# Reading a Binder Against Spore Protein YabP

The target is spore protein YabP from Bacillota, possibly a single domain of it. The binder is an antibody Fv. Every structure and ranking below is computed by a prediction model, and no experiment has tested them.

Target sequence: MIDHRETQGNLRIRSHSIHIDNRELMSVSGVKDVESFNEQEVLLITEAGELHVEGTGLHITKLSLDDGQVVIEGEILSLDYEDAPESRGSLFSRLFK

Starting design, heavy then light chain: VH: QVQLVQSGAEVKKPGSSVKVSCKASGGTYIQYTISWVRQAPGQGLEWMGWIIRGIDFINYAQKFQGRVIITADESSNTAYMELNSLKSEDTAVYYCAKADGGSPFYSSGSGSSSTVIWGQGTMVTVSS VL: DIVLTQTPLSLPVSLGDQASISCRSSQSLLGSRGNTYLHWYLQKPGQSPKLLIYKASNRVSGVPDRFSGSGSGTDFTLKISRVEAEDLGVYFCSQARRISPLTFGAGTKLELK

The predicted pose of the binder on its target:
Amino acid sequence: MIDHRETQGNLRIRSHSIHIDNRELMSVSGVKDVESFNEQEVLLITEAGELHVEGTGLHITKLSLDDGQVVIEGEILSLDYEDAPESRGSLFSRLFK
Amino acid sequence: QVQLVQSGAEVKKPGSSVKVSCKASGGTYIQYTISWVRQAPGQGLEWMGWIIRGIDFINYAQKFQGRVIITADESSNTAYMELNSLKSEDTAVYYCAKADGGSPFYSSGSGSSSTVIWGQGTMVTVSS
Amino acid sequence: DIVLTQTPLSLPVSLGDQASISCRSSQSLLGSRGNTYLHWYLQKPGQSPKLLIYKASNRVSGVPDRFSGSGSGTDFTLKISRVEAEDLGVYFCSQARRISPLTFGAGTKLELK
């Protein structure tokens, strides 16, 4: 019958987006995993690469890896992406084939 | 200073359950990870699962899936690990360990050093 | 799961000796921004484990500089330049890459000859 991720969302999980309200609330989709987080830094593994969020007073208010959704609150100072250096079949690899 | 104080030693019969508490005091970060790790006499460390406090995200080791329940109480700043259907092989010291943030053993903040604090351990003896 | 293999399992020393302990991971522990998620613990007799080194090479505050960690990727080493009596016990490596399951090496017992 119904199961979790595999039935619902093969293609939906491939989409990655970020919405930021007033640099205080950040919604992230397409999240595959969380590498680490604390009040100054949130490191996410996304469908579009490794996302690094820097700020102050950061905390996660929603973490749903089944849906690929993460919500971060706090003062957001910067965002940047890093491709995985030697991951198998990364997004970077597909773009440069 | 952050401290983790665990509930006292327990002697249990096979087939019963045990619930170990881990109360955190001190500390300044609002989200942290509590991991549960056990150590049978003379053996190495075995991870059982962890919870991210603040959102109650829980991840269980596959070996314990279905037998372990990890919960937390925000008002008392206490995490719990309940192990059901006890067997003699479950005789061990059970530890809780706290790491700031959502990655065990990682905190890269500009202030405090990265550290992991362990509770004193809770001996659980399962015997007939 | 990521398997950590420690060698040796027992390391007899005299006080003042240099000691070296190896940990090998079945998968790379390299994460983003150069982070390496390999950590070293000491468990003294009758005590809970205590973190010594985090992210391969960083000493926790208060850990003496005779302890050093090195390595990257899959091969890691903990060295003690001059063993003191307080250093005796069992040393564990651990990995916590991502929010995936923690794993530990089997331990290396540092003990007097």

Residues marked H: or L: belong to the binder's heavy or light chain, and unmarked ones to the target. Numbers run sequentially along each chain, not by an antibody scheme.

How does the starting design sit? It covers a sheet face centered on the strand from Asp33 to Asn38. On the heavy side, H:Gln31, H:Ile52, H:Ile55 and H:Phe57 lie over Phe37, Ile60, Thr61, Leu63 and Leu65, while H:Gly102 pairs backbone to backbone with Phe37. On the light side, L:Arg33 and L:Arg98 form salt bridges with acidic residues, Asp80 and Asp33 among them. L:Ser32 and L:Tyr37 hydrogen-bond to Glu35, and L:Ile99 pairs with the backbone of Val34.

## Round 1: Two positions in CDR-H1, one in CDR-H3

What happens when H:Y29S and H:I30R change neighboring side chains in CDR-H1, while H:S103G trims CDR-H3?

Result: the calculation neither favors nor disfavors the trio, so the working design stays as it was. H:Tyr29 rested against Glu39, and H:Ser29 only grazes it. H:Arg30 stays against His59, as H:Ile30 did, and adds a hydrogen bond. H:Gly103 loses a light touch on Glu35, Ser36 and Phe37. The new polar contact may offset the lost ones, though the round cannot separate them.

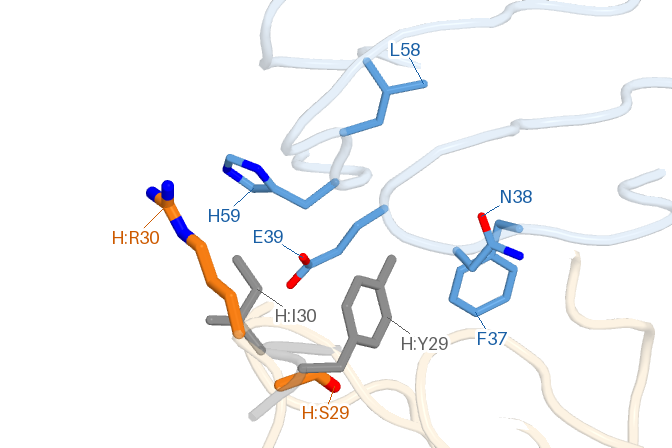
Close-up of H:I30R and H:Y29S near Asn38, Glu39 and His59, with old side chains gray, new ones orange and target residues blue. In every panel, a dashed line is a polar contact in that particular model; the text goes by what most predictions agree on, which may be fewer bonds.

## Round 2: Charge in CDR-H3, polarity in CDR-L3

Does the central strand accept H:G102K and H:G109E in CDR-H3 together with L:I99T in CDR-L3?

Result: by the score this version is level with the working design, which is kept. H:Lys102 preserves the backbone pairing with Phe37, and its side chain reaches the backbone of Val34 and Glu35. L:Thr99 gives up the backbone pairing with Val34 and hydrogen-bonds to Asp33. H:Glu109 loses a faint touch on Asn38 and Gln40. Elsewhere, H:Ile55 leaves Leu63 and H:Ser108 loses its bond to Asn38. A positive lysine plausibly suits the neighborhood of Glu35, with the losses canceling any benefit.

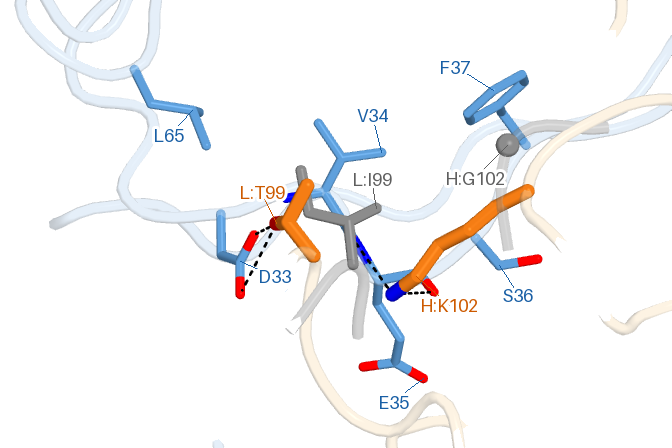
Close-up of H:G102K and L:I99T near Asp33, Val34, Glu35 and Phe37.

## Round 3: Smaller side chains in CDR-H1

What if H:Y29S returns with H:Q31N, one methylene shorter, and L:S100T in CDR-L3?

Result: this combination is predicted to bind better, and all three replacements enter the working design. H:Ser29 grazes Glu39 where tyrosine rested. H:Asn31 still lies against Phe37 and His59, and its side chain still bonds to the backbone of Ile60, but it no longer rests on Ile60 itself. L:Thr100 gains a light touch on Asp33. These mostly reduced contacts don't explain the improvement.

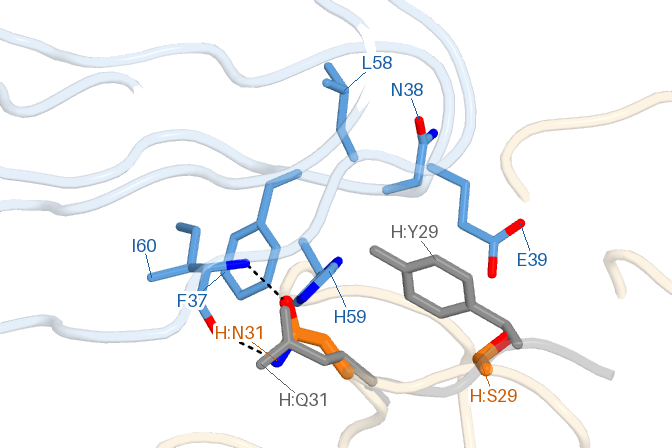
Close-up of H:Q31N and H:Y29S near Phe37, Glu39, His59 and Ile60.

## Round 4: Glutamine, phenylalanine and isoleucine

H:N31Q restores the starting residue in CDR-H1, H:P104F puts an aromatic ring in CDR-H3, and L:R97I removes a charge from CDR-L3. Where does that leave the prediction?

Result: about where it was, with no real difference by the score and nothing carried forward. H:Gln31 keeps its predecessor's contacts and regains Ile60. H:Phe104, like the proline before it, has no steady contact. L:Ile97 gives up a salt bridge with Glu86, as an uncharged side chain must. The regained packing may compensate, but the replacements were not tested apart.

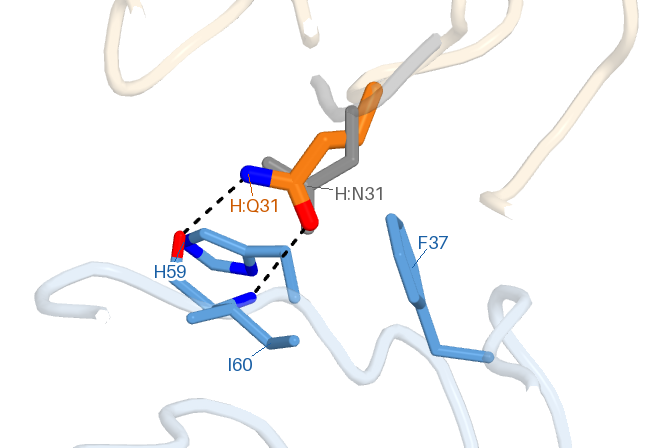
Close-up of H:N31Q near Phe37, His59 and Ile60.

## Round 5: A new arginine in CDR-L1

Can L:G31R exploit the target's acidic surface, alongside H:G101L in CDR-H3 and L:T100H in CDR-L3?

Result: the combination is inferior by the score, and the working design is unchanged. L:Arg31 does lie against Glu35 and form a salt bridge with it. H:Leu101 only brushes Phe37 and Asn38, just as glycine did, and L:His100 loses the touch on Asp33. Meanwhile L:Arg33 loses its hydrogen bond to His52 and its backbone bond to Glu82, and H:Asn31 leaves His59. Two positive charges so close in one loop may disturb each other.

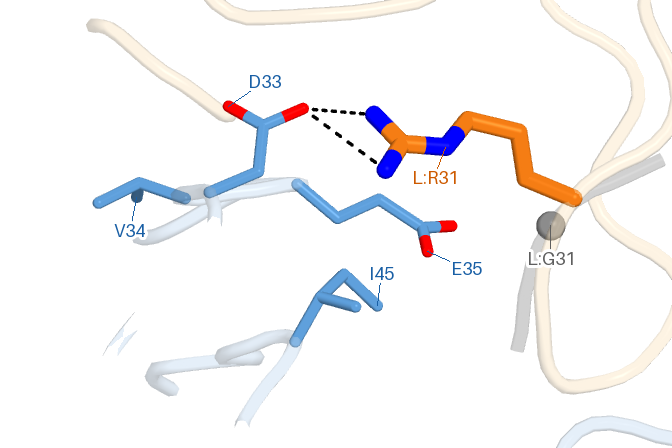
Close-up of L:G31R near Asp33, Val34, Glu35 and Ile45.

## Round 6: Serines in CDR-H3, tyrosine in CDR-L3

What do H:Y106S and H:G109S do in the long heavy loop, with L:T100Y across from it?

Result: the calculation favors this version, and all three replacements are carried forward. Their own contacts are slight: H:Ser106 touches Ser36 and Phe37, H:Ser109 touches Gln40 and Glu41, and L:Tyr100 meets Leu65 instead of Asp33. Elsewhere, H:Asn31 now rests on Ile60, L:Arg98 on Ile45 and L:Ile99 on Phe37. That broader packing may account for the gain, without showing which replacement brings it.

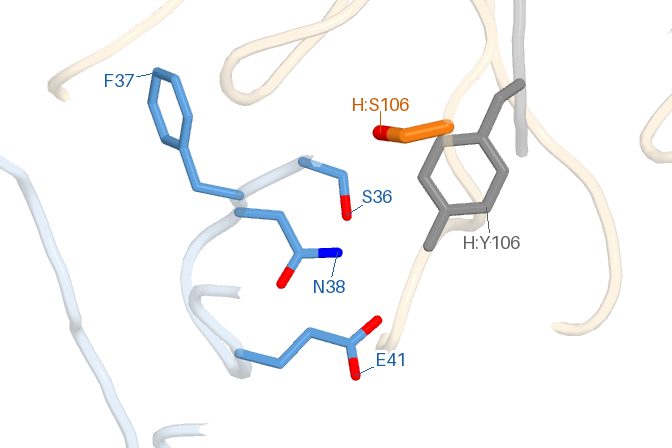
Close-up of H:Y106S near Ser36, Phe37, Asn38 and Glu41.

## Round 7: A ring gained, a charge removed

H:G102F adds an aromatic side chain in CDR-H3, and L:R98G strips one from CDR-L3. Is the exchange worthwhile?

Result: the pair is predicted to bind worse, so neither replacement is kept. H:Phe102 keeps the backbone pairing with Phe37 and gains packing on Val34 and Phe37. L:Gly98 pairs with the backbone of Glu35 but loses the salt bridge with Asp33 and the packing on Asp33, Glu35 and Ile45. L:Ile99 also loses its backbone pairing with Val34. Glycine has no charge to offer Asp33, a likely part of the cost.

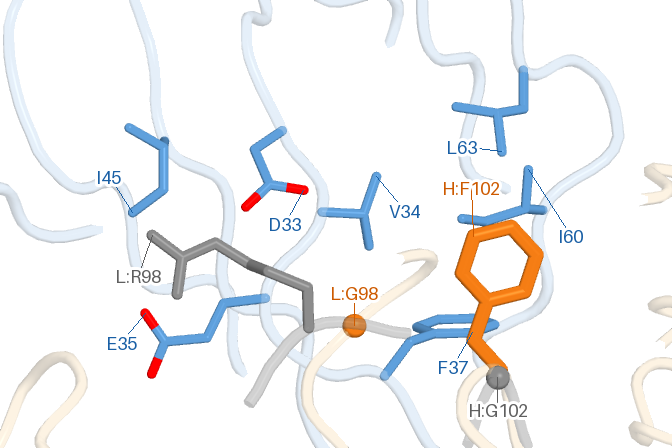
Close-up of L:R98G and H:G102F near Asp33, Val34, Glu35, Phe37 and Ile45.

## Round 8: Inside the heavy loop

H:F105Y adds a hydroxyl and H:S112G removes a side chain, both within CDR-H3. Can such replacements matter?

Result: yes, by the score this version is superior, and both join the working design. Yet neither position has steady contact with the target before or after. The contacts leave the improvement unexplained.

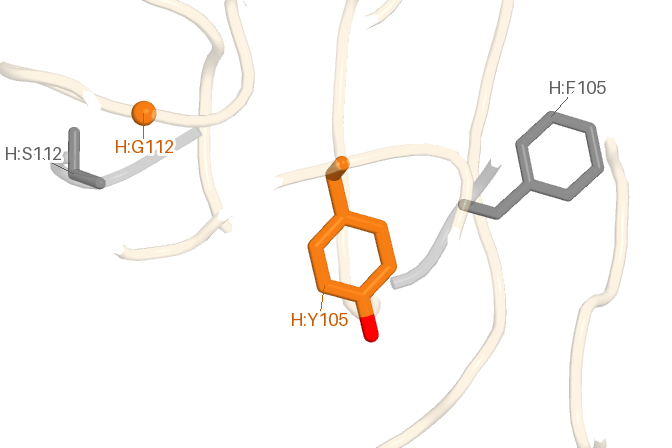
Close-up of H:S112G and H:F105Y, with no target residue close enough to be drawn.

## Round 9: Asparagine in CDR-L1

L:Arg33 faces His52, Asp80 and Glu82. What if L:R33N makes it neutral, while H:G101I adds bulk in CDR-H3?

Result: the calculation strongly disfavors the pair, and the working design stands. H:Ile101 gains packing on Phe37. L:Asn33 loses its contacts with His52, the salt bridge with Asp80 and the backbone bond to Glu82, settling against Leu43 with a backbone bond to Glu35. L:Tyr37 also loses its hydrogen bond to Glu35. Neutral asparagine cannot replace arginine's charge opposite Asp80, which probably contributes.

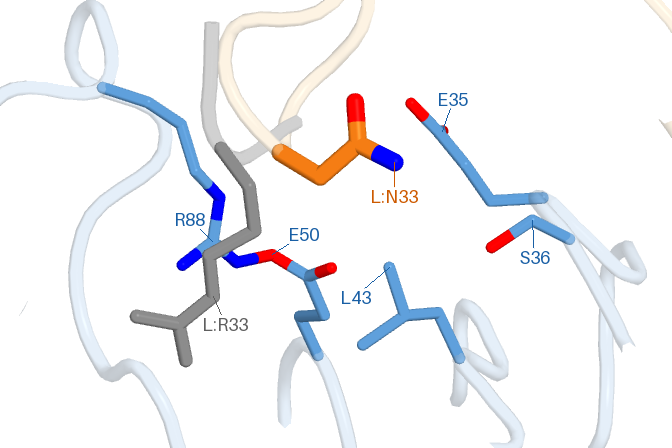
Close-up of L:R33N near Glu35, Leu43 and Glu50, with the old binder laid onto the new pose.

## Round 10: Aspartate in CDR-L1

Now L:R33D reverses the charge, with H:S29H in CDR-H1 and H:G102W in CDR-H3. How does the interface respond?

Result: this version is predicted to bind far worse, and none of it is kept. The model cannot place the three new residues reliably, so there are no new contacts to interpret. Before the change, L:Arg33 bridged Asp80, H:Ser29 rested on Glu39 and H:Gly102 paired with Phe37. Negative aspartate would be expected to repel Asp80, but its two companions may share the blame.

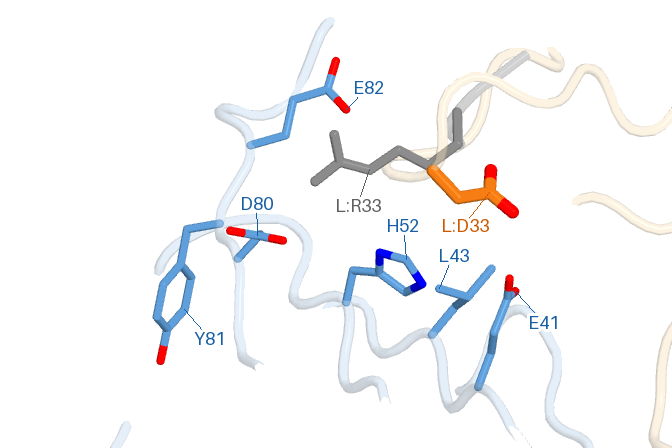
Close-up of L:R33D near His52, Asp80 and Glu82.

## Round 11: Glutamate in CDR-L1

Would a longer acid fare differently? L:R33E is joined by H:G101I in CDR-H3 and L:I99V in CDR-L3.

Result: it is far inferior by the score, leaving the working design in place. L:Glu33 stays against His52 and keeps the backbone bond to Glu82, but its negative charge now sits close to Asp80 and Glu82. L:Val99 rests only on Val34, without the backbone pairing. H:Ile101 packs against Phe37 and takes over the backbone pairing there from H:Gly102. Repulsion between like charges is a likely contributor.

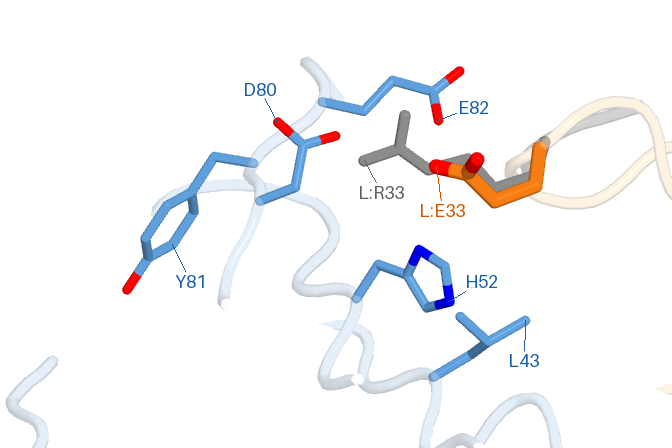
Close-up of L:R33E near His52, Asp80 and Glu82.

## Round 12: Serine, proline and phenylalanine

H:I55S makes a CDR-H2 position polar, L:Y37P removes a ring and hydroxyl from CDR-L1, and L:I99F enlarges CDR-L3. Does the binder hold its place?

Result: the trio is heavily disfavored by the calculation, the pose shifts, and nothing is carried forward. H:Ser55 keeps Ile60 but loses Thr61 and Leu63. L:Pro37 loses all contact with Glu35. L:Phe99 spreads over Val34, Phe37, Leu63 and Leu65 but loses the backbone pairing with Val34. Small, polar serine probably covers the nonpolar patch less well than isoleucine.

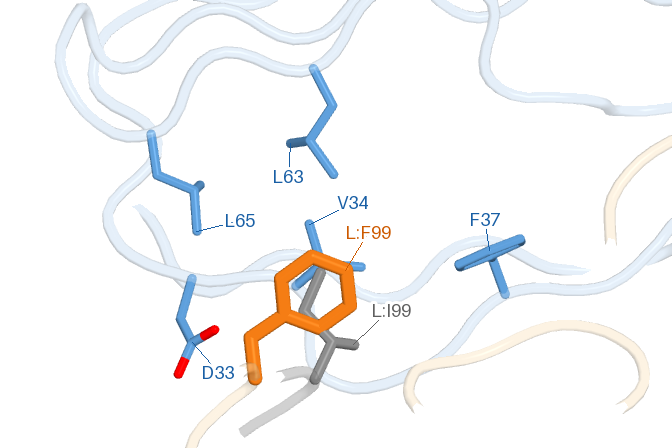
Close-up of L:I99F near Val34, Phe37, Leu63 and Leu65, with the old binder laid onto the new pose.

## Round 13: Conservative changes on the heavy side

How much can three modest replacements do: H:I30V and H:T33I in CDR-H1, and H:F57Y in CDR-H2?

Result: a great deal, since this version is predicted to bind far worse and is set aside. Locally, little is lost: H:Val30 remains against His59, H:Tyr57 remains against Leu63, and H:Ile33 gains packing on Phe37. The losses are on the light chain, where L:Arg97 no longer bridges Glu35, L:Arg98 leaves Ile45 and L:Ile99 leaves Ser36. The local contacts don't explain why.

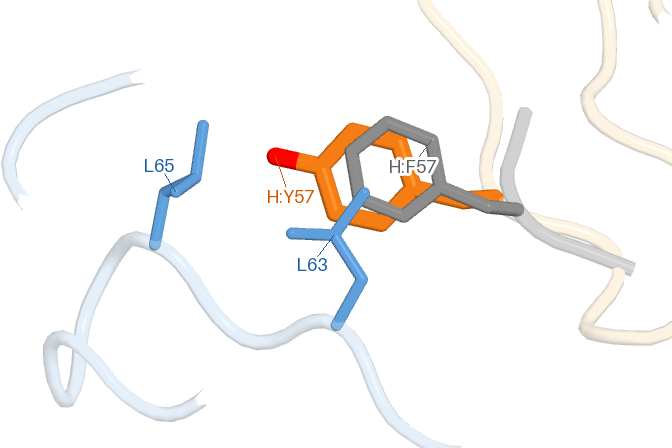
Close-up of H:F57Y near Leu63 and Leu65.

## Round 14: Two hydroxyls removed, one lysine added

H:S29A and L:S32A remove hydroxyls from CDR-H1 and CDR-L1, and H:S103K adds a charge in CDR-H3. What changes?

Result: by the score this is far inferior, and the working design remains. L:Ala32 keeps its backbone bond to Glu35 and its place against Glu50, but loses the side-chain bond to Glu35, having no hydroxyl to make it. H:Ala29 only grazes Glu39. H:Lys103 gains a bond to the backbone of Glu35. L:Arg98 also leaves Asp33 and Ile45, so the cost cannot be pinned to one replacement.

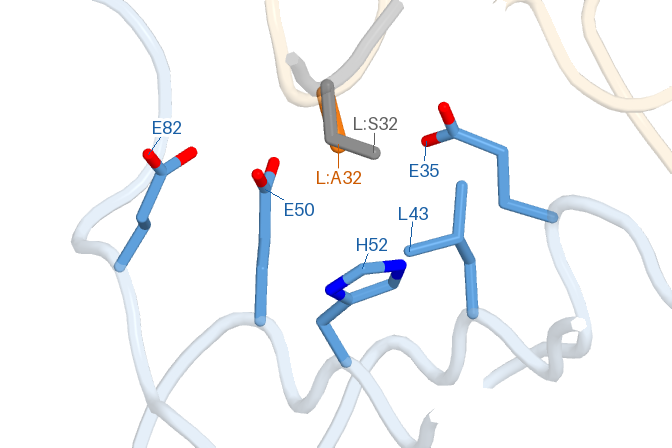
Close-up of L:S32A near Glu35, Glu50 and His52.

## Round 15: Phenylalanine, arginine and proline

H:S29F and H:I30R enlarge CDR-H1, while L:R97P removes a charge from CDR-L3. Does the larger heavy-side surface help?

Result: the calculation disfavors this combination by a wide margin, and none of it is adopted. H:Phe29 covers Asn38 and Glu39, and H:Arg30 adds a hydrogen bond to His59. L:Pro97, however, loses the salt bridge with Glu35, and L:Ile99 loses its backbone pairing with Val34. Uncharged proline cannot pair with an acid, which may outweigh the heavy-side gains.

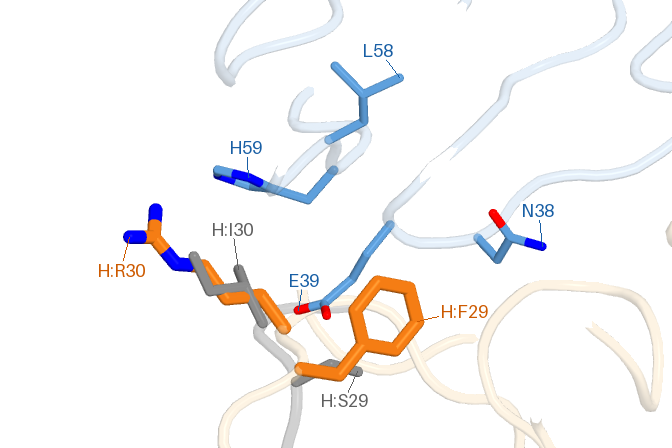
Close-up of H:S29F and H:I30R near Asn38, Glu39 and His59.

## The best design

The best design is the one reached in round 8, ranked far above the start. It carries H:Y29S, H:Q31N, H:F105Y, H:Y106S, H:G109S, H:S112G and L:S100Y. Its modelled interface is confident.

Final design, heavy then light chain: VH: QVQLVQSGAEVKKPGSSVKVSCKASGGTSINYTISWVRQAPGQGLEWMGWIIRGIDFINYAQKFQGRVIITADESSNTAYMELNSLKSEDTAVYYCAKADGGSPYSSSSSGGSSTVIWGQGTMVTVSS VL: DIVLTQTPLSLPVSLGDQASISCRSSQSLLGSRGNTYLHWYLQKPGQSPKLLIYKASNRVSGVPDRFSGSGSGTDFTLKISRVEAEDLGVYFCSQARRIYPLTFGAGTKLELK

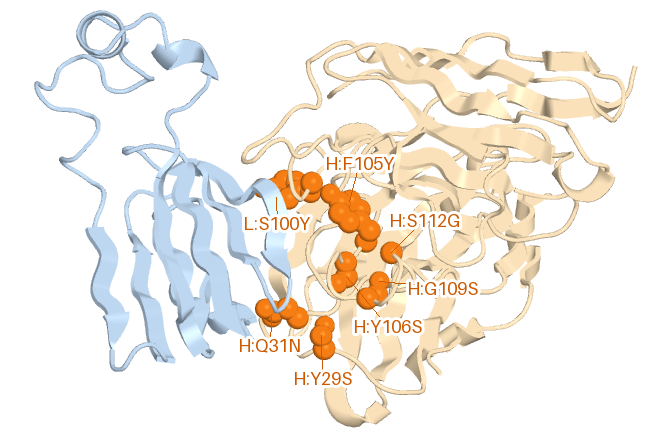
The whole final complex, target pale blue and binder pale orange, with the side chains that differ from the start as orange spheres.

## What this target wants from a binder

The predictions favor positive charge on the light side, facing Asp33, Glu35 and Asp80. L:33 is the clearest case: asparagine, aspartate and glutamate each came with a far worse result, though never alone. Arginine at L:98 looks useful too. At L:97 the evidence is mixed, since isoleucine left the ranking level and proline came with a large loss.

Glu35 also accepts hydrogen bonds from L:Ser32 and L:Tyr37, so polar side chains suit those positions. Around Phe37, Ile60, Thr61 and Leu63, nonpolar side chains at H:52, H:55 and H:57 fit the surface. At H:31, asparagine and glutamine both serve.

Backbone pairing from H:Gly102 to Phe37 and from L:Ile99 to Val34 runs through the best design. Lysine at H:102 and threonine at L:99 were tolerated together, while larger aromatic residues at H:102 appeared only in losing combinations.

What should be avoided? Chiefly acidic residues at L:33. Be wary, too, of judging a replacement by its own new contacts: added bulk at H:101 or H:29 often gained packing while the whole design ranked worse, and the changes at H:105 and H:112 came with a better ranking without touching the target.